Reading a nanobody interface on the GrlR family regulatory protein from Pantoea

Target sequence: MKDGLYVANFQSNNKGLGSGTVLVRNDAINGGDYAYYYQGRVLGAELRLRVKQYNRNALSIFGPLNDFHLILSINEHESNGYFLEGYVEEHPSFHLQVIAKKVSEIIV
Starting nanobody sequence: QVQLVESGGGLVRTGGSLRLSCAASGSISKNLIFKWYRQAPGLQREWIATIFPRRKPVYASSVEGRFTGSRENEETVYLYLNNLEPEDTAVYYCEVFDFGSGQHYWGQGTQVTVSS

Modelled complex:
């Protein structure tokens, strides 16, 4: 994935909709939303992302899951974005799709 | 608004193979995720495979290595059932999640019977 600041919109097969912000730098991904933070690395055409709940009062599209991993394939989407799709590593029947759009460069 | 039709079920002997198909029609999006489930008599429906638009399929551990999913196009997927055992006897269902509508669609199921 190209370095940048992204807004990610995601939908799971369990009716969940969500949005988050991520930073991509040197194949490292760090980000979060109002309920979870995310940390991971890009490895080739795939991303393994740890997702951990920090806000126990927020309802989540991931239900009772509070510390898990996403396995996502990375596909280019339009000129400035990515389409990602995959599953929860700990619960492989739980799948999601993500549209990530670059909104800015990173400040270093 | 999506309609699903499974086919390819039948009677097969232990060690045999079948190819199931699932065909979607109606308002078809490009990002359909197809899932295969099965339900044996008296048991809960079991997820067995997910076939994504762009990544390789994911399988339940109970069928991994024996079953292979593939996608022909936006509307049609297959499930290849190999080295079948009597325990694989079930009605096999496909399910589609349409990201655009946020709706789940189910087929009617196709019977697979594995005899000893």
């Amino acid at each position: 994935m190209k370095d940048g600041l992204y807004v990610a919109n995601f939908q799971s097969n369990n009716k969940g909709l969500g949005s988050g912000t991520v930073l991509v730098r040197n194949d490292a991904i760090n980000g979060g939303d109002y309920a979870y933070y995310y940390q991971g690395r890009v490895l080739g055409a795939e991303l393994r992302l740890r997702v951990k709940q920090y806000n126990r009062n927020a309802l989540s599209i991931f239900g009772p899951l509070n510390d898990f991993h996403l396995i996502l394939s990375i596909n280019e989407h339009e000129s400035n974005g990515y389409f990602l799709e995959g599953y929860v590593e700990e619960h492989p029947s739980f799948h999601l799709q993500v549209i990530a759009k670059k909104v800015s460069e990173i400040i270093v | 608004q999506v309609q699903l039709v499974e086919s390819g079920g039948g009677l097969v002997r232990t060690g045999g193979s079948l190819r199931l198909s699932c065909a979607a029609s109606g308002s078809i999006s490009k990002n359909l995720i197809f899932k295969w489930y099965r339900q044996a008599p008296g048991l809960q429906r079991e997820w067995i495979a997910t076939i994504f638009p762009r990544r390789k399929p994911v399988y339940a551990s109970s069928v991994e290595g024996r079953f292979t999913g593939s996608r022909e196009n936006e509307e049609t997927v297959y499930l290849y059932l190999n080295n079948l055992e009597p325990e694989d006897t079930a009605v096999y269902y496909c399910e589609v999640f349409d990201f655009g509508s946020g709706q789940h669609y189910w087929g009617q199921g196709t019977q697979v019977t594995v005899s000893s």

The target is a GrlR family regulatory protein from Pantoea, and the sequence shown may be one domain of it. The binder is a nanobody, a single antibody domain, numbered here straight along its chain. All structures and all binding effects below are computed; none has been measured.

The site is a patch of strands and loops. The strands supply Gln11, Ser12, Lys15, Glu46, Ile71, Ser73, Asn75, Phe83, Glu85, Gln97 and Ile99; the loops supply Asn13, Asn14, Gly86, Tyr87, Pro92, Ser93 and His95. It is therefore mostly polar, with two acids and a few aromatic rings. In the starting model, binder Arg55 forms a salt bridge with target Glu46, Lys35 hydrogen-bonds to His95 and to the backbone of Ser93, and Phe52, Phe97 and Phe99 lie against the surface. Framework Trp47 covers Pro92 and Ser93. Each problem changes the parent sequence, meaning the best design so far.

Problem: The first design carries Ile33Val + Arg55His + Phe99Arg. In the parent sequence, Ile33 packs against target His95 and Gln97, Arg55 holds Glu46 and covers Ser73, Glu85 and Tyr87, and Phe99 rests on Gln11 and Gln97. Can the site accept these edits?

Solution: The set is predicted to be strongly deleterious, so the parent sequence stands. The model finds no reliable placement, so new contacts cannot be read. One likely factor is Phe99Arg, which puts a charge where an aromatic ring had been.

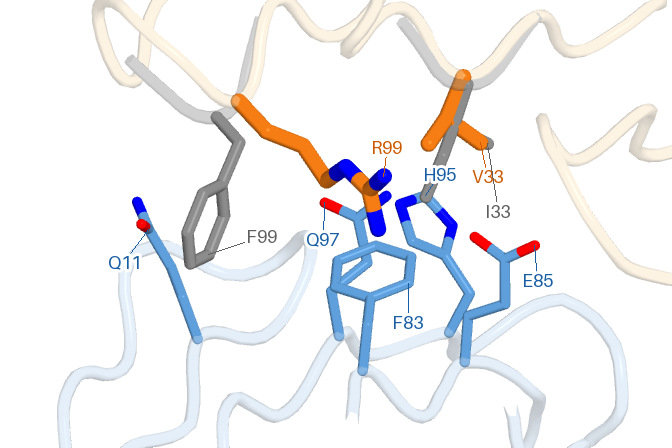
Phe99Arg and Ile33Val laid onto the earlier design's pose, with the old side chains gray, the new ones orange, and target residues Gln11, Phe83, Glu85, His95 and Gln97 blue. Each close-up shows one of several predicted models, with close polar atoms joined by dashes; the text follows the consensus of the predictions, so the two can differ.

Problem: Next comes Asn31Lys + Arg54Lys + Phe99Tyr. Asn31 packs on target Phe83, and its backbone hydrogen-bonds to Gln97. Arg54 lies against Asn75 and Phe83 and makes a backbone hydrogen bond to Glu85. Phe99 touches Gln11 and Gln97. Do these gentler swaps fare differently?

Solution: Computed binding goes down by a large margin, and the edits are dropped. The interface is again unresolved. Charge is kept at 54 and an aromatic ring at 99, so the contacts offer no clear explanation.

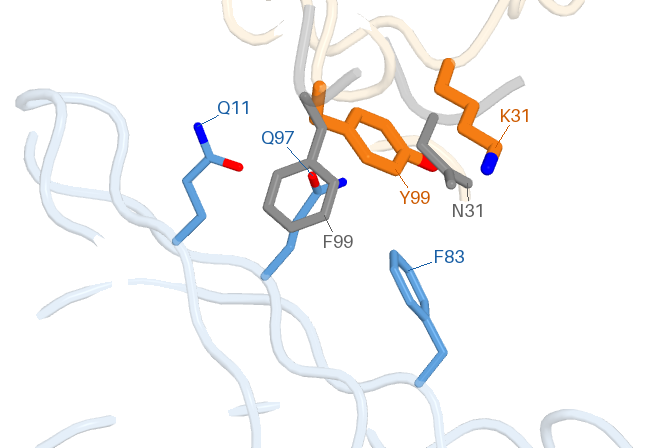
Phe99Tyr and Asn31Lys laid onto the earlier design's pose, near target Gln11, Phe83 and Gln97.

Problem: Consider Arg54Tyr + Arg55Asn. Arg54 has the contacts just described, and Arg55 bridges to target Glu46 while covering Ser73, Glu85 and Tyr87. What happens when both arginines go?

Solution: A large predicted loss follows, and the parent sequence is unchanged. No dependable pose emerges. Asparagine is uncharged and cannot replace the salt bridge to Glu46, which probably contributes.

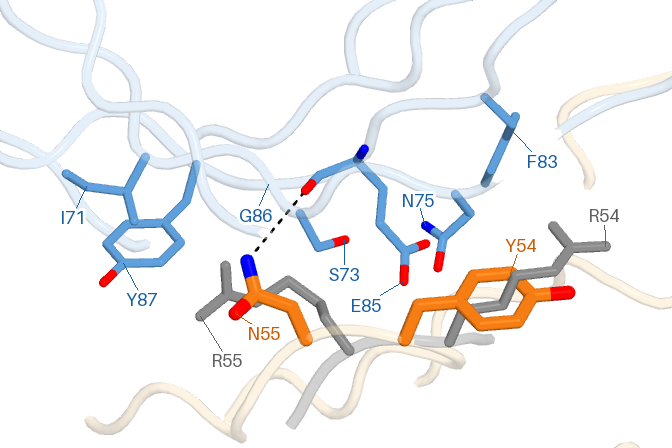
Arg55Asn and Arg54Tyr near target Ile71, Ser73, Asn75, Phe83, Glu85, Gly86 and Tyr87.

Problem: This design has Lys35Arg + Phe52Tyr + Val58Leu. Lys35 hydrogen-bonds to target His95 and to the backbone of Ser93, Phe52 packs on Glu85, Gly86 and His95, and Val58 sits on Tyr87. Each edit keeps the general character of its side chain. Is that enough?

Solution: It is not: the trio is predicted to be severely harmful and is not kept. The model cannot settle on an interface, and nothing in the contacts says which edit matters.

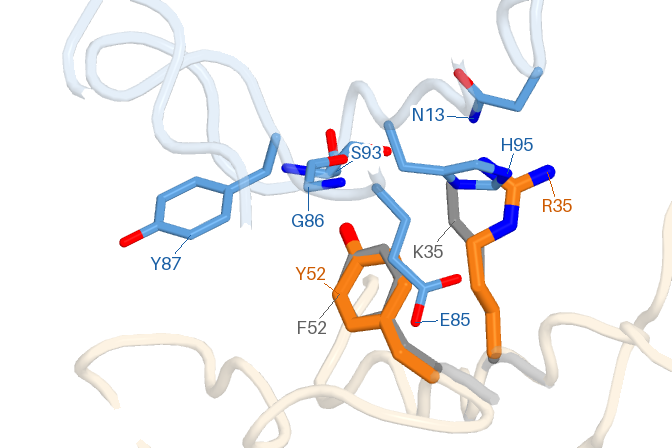
Lys35Arg and Phe52Tyr laid onto the earlier design's pose, near target Asn13, Glu85, Gly86, Tyr87, Ser93 and His95.

Problem: Take Asn31His + Asp98Val + His104Tyr. Asn31 packs on target Phe83 with a backbone hydrogen bond to Gln97. Asp98 has no steady contact. His104 packs on Asn13 and hydrogen-bonds to its backbone. How does the set score?

Solution: It is predicted to boost binding by a large margin, and all three edits enter the parent sequence. His31 and Tyr104 keep the old contacts, while Val98 only grazes Gln11. Elsewhere, Phe97 moves from Asn13 to His95, Gly100 gains a backbone hydrogen bond to Gln11, and Arg54 leaves Phe83. Tyrosine's larger aromatic surface may help at 104, but the three effects cannot be separated.

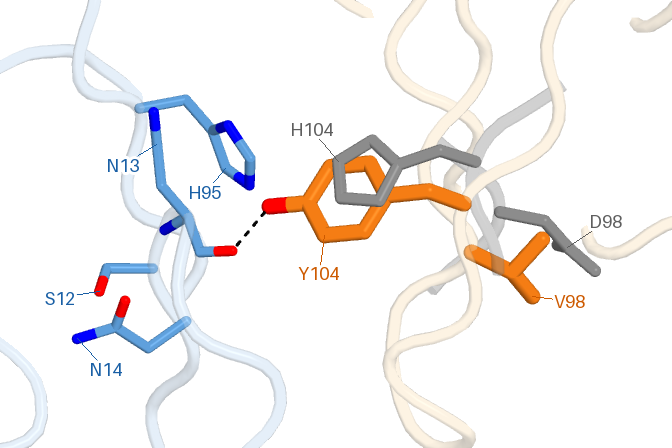
His104Tyr and Asp98Val near target Ser12, Asn13, Asn14 and His95.

Problem: Now try Pro53Arg + Val98His. Pro53 packs on target Glu85, and Val98 just brushes Gln11. Does a positive charge beside an acid pay off?

Solution: The prediction is strongly deleterious, and the parent sequence stays. Opposite charges might have been expected to attract, yet no trustworthy pose appears, and the contacts leave the result unexplained.

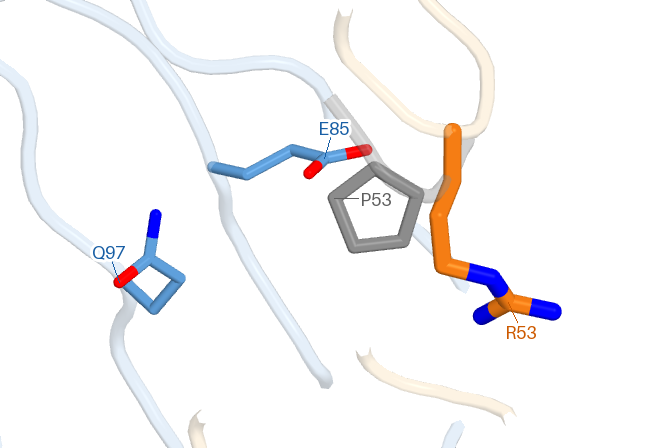
Pro53Arg near target Glu85 and Gln97.

Problem: The edits here are His31Leu + Pro53Leu + Gly100Val. His31 packs on target Phe83 and makes a backbone hydrogen bond to Gln97, Pro53 touches Glu85, and Gly100 makes a backbone hydrogen bond to Gln11. Does more greasy surface help?

Solution: Computed binding goes down, clearly though less drastically than in the worst cases, and the edits are not adopted. Leu31 loses its steady contacts. Leu53 reaches Phe83 and gains a backbone hydrogen bond to Glu85, Val100 keeps its bond, Phe99 gains Phe83, and Ile33 loses His95. Leucine lacks histidine's polar aromatic ring, a plausible cost at 31.

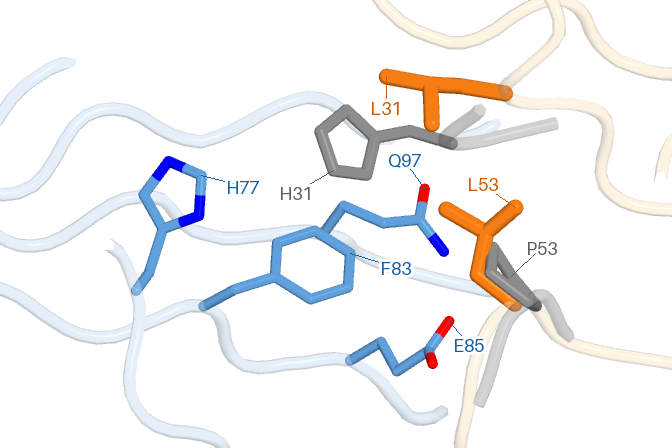
Pro53Leu and His31Leu near target His77, Phe83, Glu85 and Gln97.

Problem: This design pairs Pro53Ala + Arg54His. Pro53 packs on target Glu85; Arg54 packs on Asn75 and makes a backbone hydrogen bond to Glu85. What do a smaller residue and a ring do here?

Solution: The pair is predicted to be beneficial, a plain gain, and both edits are carried forward. Ala53 now makes a backbone hydrogen bond to Glu85. His54 keeps its own and packs on Asn75, Phe83 and Glu85. Phe52 gains Tyr87 and Phe99 gains Phe83, while Arg55 gives up a backbone hydrogen bond to Glu85. Histidine, both aromatic and polar, plausibly suits a spot between Phe83 and Glu85.

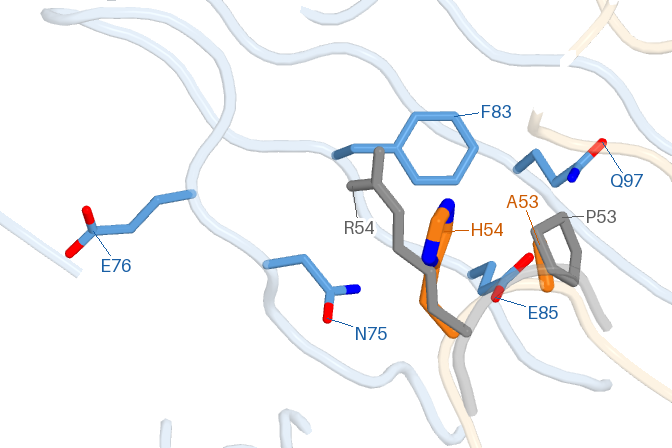
Arg54His and Pro53Ala near target Asn75, Glu76, Phe83, Glu85 and Gln97.

Problem: The same two positions change again, with Ala53Lys + His54Leu. Ala53 offers its backbone hydrogen bond to target Glu85, and His54 has the contacts just listed. Can these replacements do as well?

Solution: They are predicted to diminish binding greatly, so the parent sequence is kept. Both backbone hydrogen bonds to Glu85 survive, and Arg55 regains one. Leu54 still touches Asn75 and Phe83 but not Glu85. Also lost are the His31 bond to Gln97, Phe52 on Tyr87 and Phe99 on Phe83. Leucine's lack of polarity may fit poorly beside Glu85.

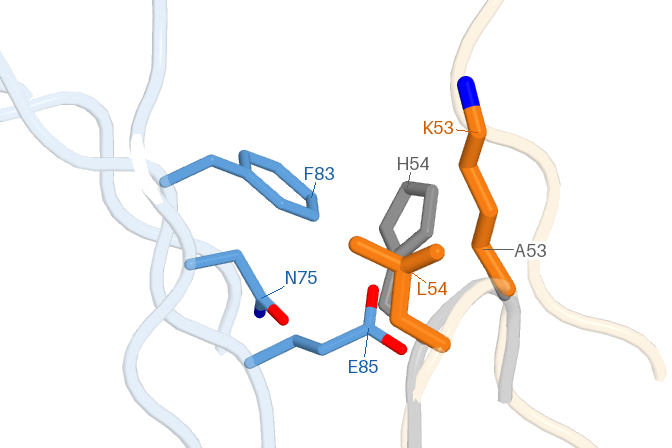
His54Leu and Ala53Lys near target Asn75, Phe83 and Glu85.

Problem: Here the edits are Phe52Gln + Val58Ile + Gly102Leu. Phe52 packs on target Glu85, Gly86 and Tyr87, Val58 on Tyr87, and Gly102 skims Gln11 and Lys15. How much depends on them?

Solution: A large predicted loss results, and nothing is kept. The pose is too uncertain to read. Glutamine gives up the aromatic surface at 52, which may be part of the cost.

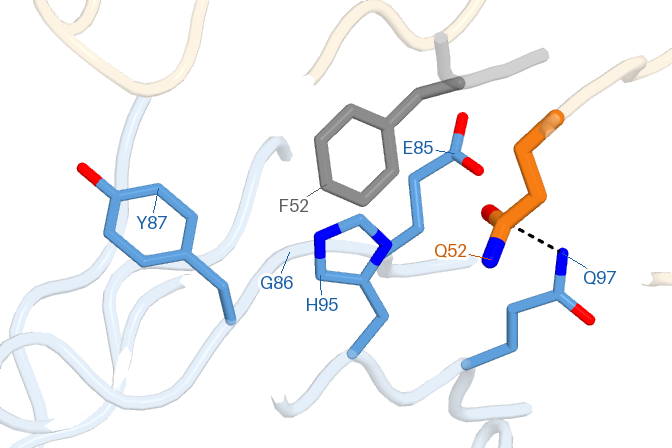
Phe52Gln near target Glu85, Gly86, Tyr87, His95 and Gln97.

Problem: Test His31Leu + Val58Leu. His31 packs on target Phe83 with a backbone hydrogen bond to Gln97, and Val58 packs on Tyr87. Is leucine acceptable at both?

Solution: The pair is predicted to be harmful, a plain loss, and is set aside. Leu31 retains both contacts and Leu58 even adds Pro92, but His54 leaves Glu85, Phe99 leaves Phe83 and Tyr104 leaves Lys15. Losing the polar ring at 31 may matter even where contact persists.

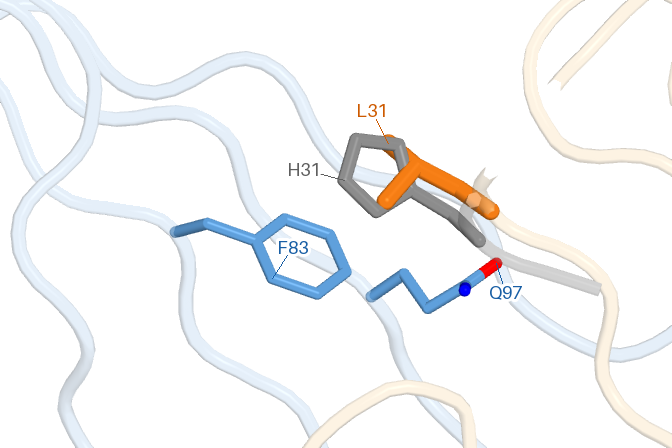
His31Leu near target Phe83 and Gln97.

Problem: Phe52Asn + Arg55His + Gly100His is next. Phe52 covers target Glu85, Gly86 and Tyr87, Arg55 bridges to Glu46 and packs on Ser73, Glu85 and Tyr87, and Gly100 makes a backbone hydrogen bond to Gln11. Will the interface hold?

Solution: The set is predicted to be deleterious by a wide margin, leaving the parent sequence as it was. No confident arrangement is found. Small, polar asparagine cannot supply phenylalanine's broad surface, one probable reason among several.

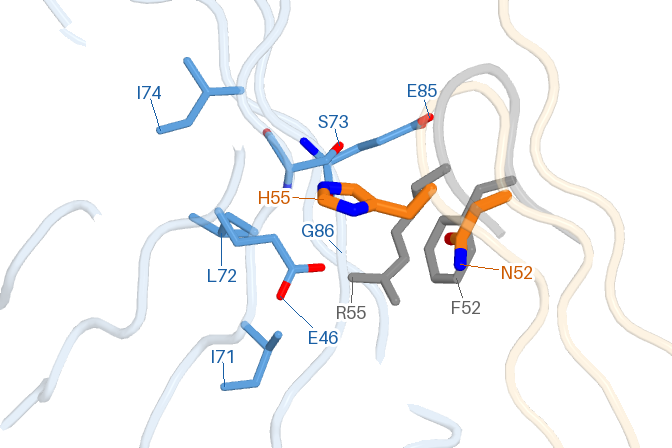
Arg55His and Phe52Asn laid onto the earlier design's pose, near target Glu46, Ile71, Leu72, Ser73, Ile74, Glu85 and Gly86.

Problem: This design combines His31Asn, a return to the starting residue, with His54Asp. His31 touches target Phe83 and Gln97; His54 packs on Asn75, Phe83 and Glu85, with a backbone hydrogen bond to Glu85. What does an acid do at 54?

Solution: Computed binding falls sharply, and the edits are rejected. The contacts cannot be resolved. Asp54 would bring a negative charge near Glu85, so repulsion is a reasonable suspicion.

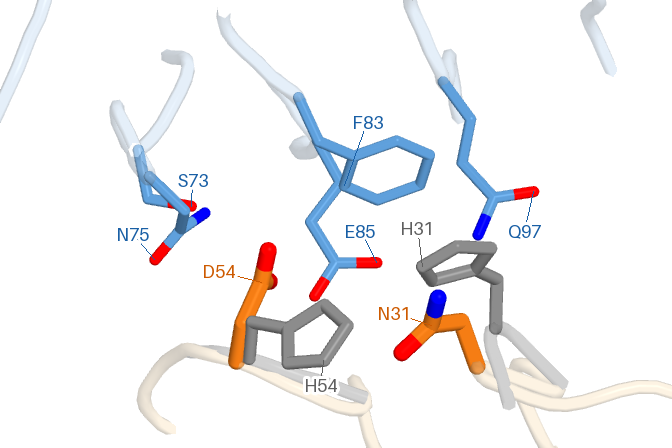
His54Asp and His31Asn laid onto the earlier design's pose, near target Ser73, Asn75, Phe83, Glu85 and Gln97.

Problem: Now Ala53Tyr + Phe97Ser. Ala53 makes its backbone hydrogen bond to target Glu85, and Phe97 packs on Gln11 and His95. Can a ring at 53 offset one lost at 97?

Solution: The pair is predicted to be highly detrimental and is not carried forward. Tyr53 keeps the bond, but Ser97 hardly reaches His95. Phe52 gains His95, and Arg55 and Val98 gain backbone hydrogen bonds to Glu85 and Gln11; His54 loses Glu85 and Phe99 loses Phe83. Serine is probably too small to fill phenylalanine's place.

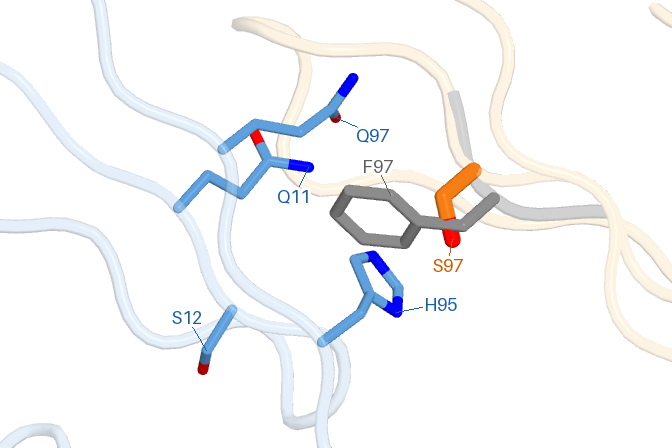
Phe97Ser near target Gln11, Ser12, His95 and Gln97.

Problem: Lys35Thr + Gly100Thr comes next. Lys35 hydrogen-bonds to target Asn13, His95 and the backbone of Ser93, and Gly100 makes a backbone hydrogen bond to Gln11. Can threonine stand in?

Solution: The predicted loss is large, and the parent sequence remains. Thr35 scarcely meets His95, and Thr100 has no steady contact. Thr50 and Phe52 gain His95, and Tyr104 hydrogen-bonds to the backbone of Ser12, but Phe99 leaves Phe83. Threonine is shorter than lysine and uncharged, which likely explains the lost bonds at 35.

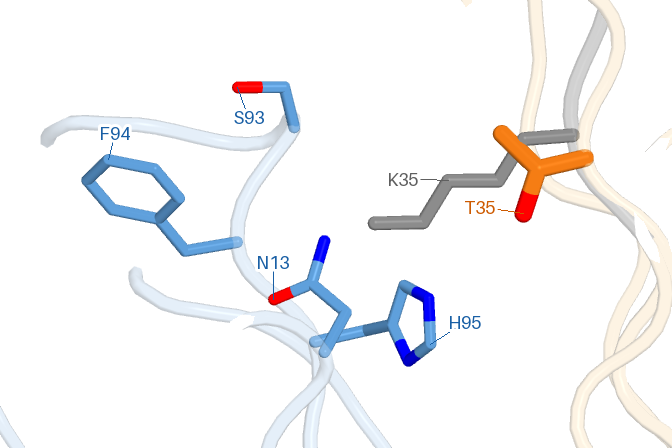
Lys35Thr near target Asn13, Ser93, Phe94 and His95.

Problem: Ile33Thr + Arg55Lys + Phe97Asp keeps a positive charge at 55. Ile33 packs on target His95 and Gln97, Arg55 bridges to Glu46 and packs on Ser73, Glu85 and Tyr87, and Phe97 sits on Gln11 and His95. Is the charge sufficient?

Solution: Not in this company: the set is predicted to be markedly harmful and is discarded. Lys55 keeps the salt bridge and packs on Ile71, Ser73, Gly86 and Tyr87. Thr33 hydrogen-bonds to Glu85, and Phe52 gains His95. Asp97, however, makes only glancing contact with Asn13, His95 and Gln97, while Lys35 loses the Ser93 backbone and Phe99 loses Phe83. The missing aromatic surface at 97 is a likely contributor.

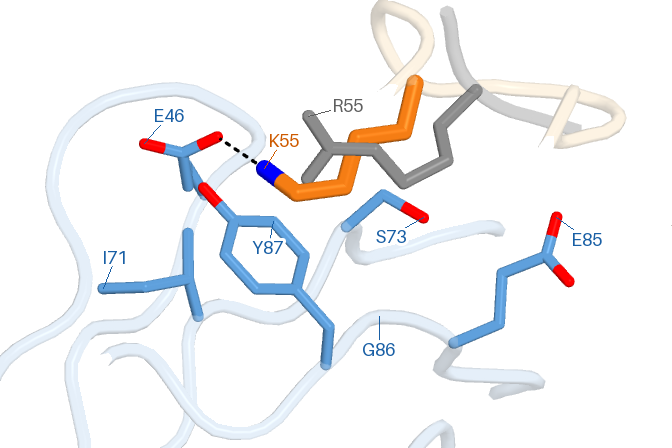
Arg55Lys near target Glu46, Ile71, Ser73, Glu85, Gly86 and Tyr87.

Problem: Consider His54Gln + Arg55Ile + Phe99Thr. His54 packs on target Asn75, Phe83 and Glu85, Arg55 bridges to Glu46, and Phe99 packs on Gln11, Phe83, Gln97 and Ile99. What remains without them?

Solution: The edits are predicted to be heavily deleterious, and the parent sequence is retained. No secure pose is available. Isoleucine has no charge with which to answer Glu46, one plausible cause.

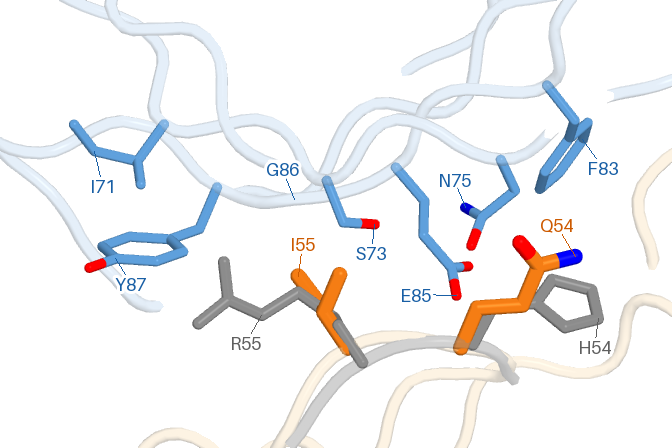
Arg55Ile and His54Gln laid onto the earlier design's pose, near target Ile71, Ser73, Asn75, Phe83, Glu85, Gly86 and Tyr87.

The best design overall is therefore the starting nanobody with Asn31His + Pro53Ala + Arg54His + Asp98Val + His104Tyr. It is predicted to bind far better than the start, with a confidently modelled interface.

Final nanobody sequence: QVQLVESGGGLVRTGGSLRLSCAASGSISKHLIFKWYRQAPGLQREWIATIFAHRKPVYASSVEGRFTGSRENEETVYLYLNNLEPEDTAVYYCEVFVFGSGQYYWGQGTQVTVSS

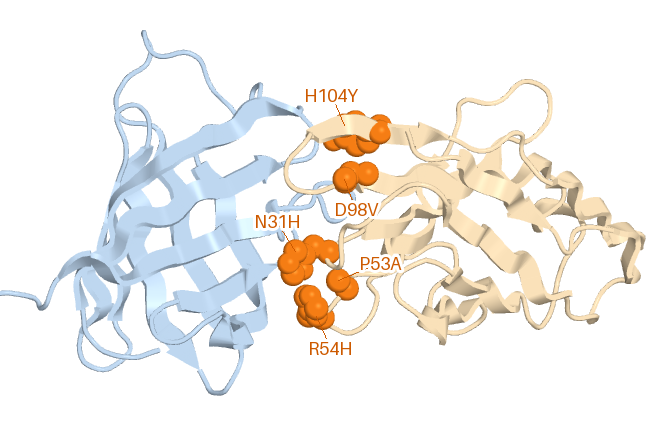
The whole final complex, with the target pale blue, the binder pale orange, and the side chains that differ from the start shown as orange spheres.

What does this target want from a binder? Every edit was tested alongside others, so these lessons are what the predictions favor, not isolated effects. They favor a positive residue at 55 facing target Glu46; arginine was never bettered, and lysine kept the bridge but came in a losing set. They favor lysine at 35, reaching target His95, Asn13 and the Ser93 backbone. Phenylalanine is favored at 52, 97 and 99, where polar, small or charged substitutes all appeared in losing designs, as did tyrosine at 52 and 99.

Histidine at 31 and 54 suits the neighborhood of target Phe83, and leucine at either position accompanied losses. Alanine at 53 is favored over the larger residues tried, with its backbone bonded to target Glu85. Tyrosine at 104 serves target Asn13 and Lys15, and glycine at 100 keeps a backbone bond to Gln11. Ile33 and Val58 are best left alone, since even close relatives appeared only in losing sets. Above all, avoid placing an acid near Glu85, removing the charge that faces Glu46, or trading the phenylalanines for small polar residues.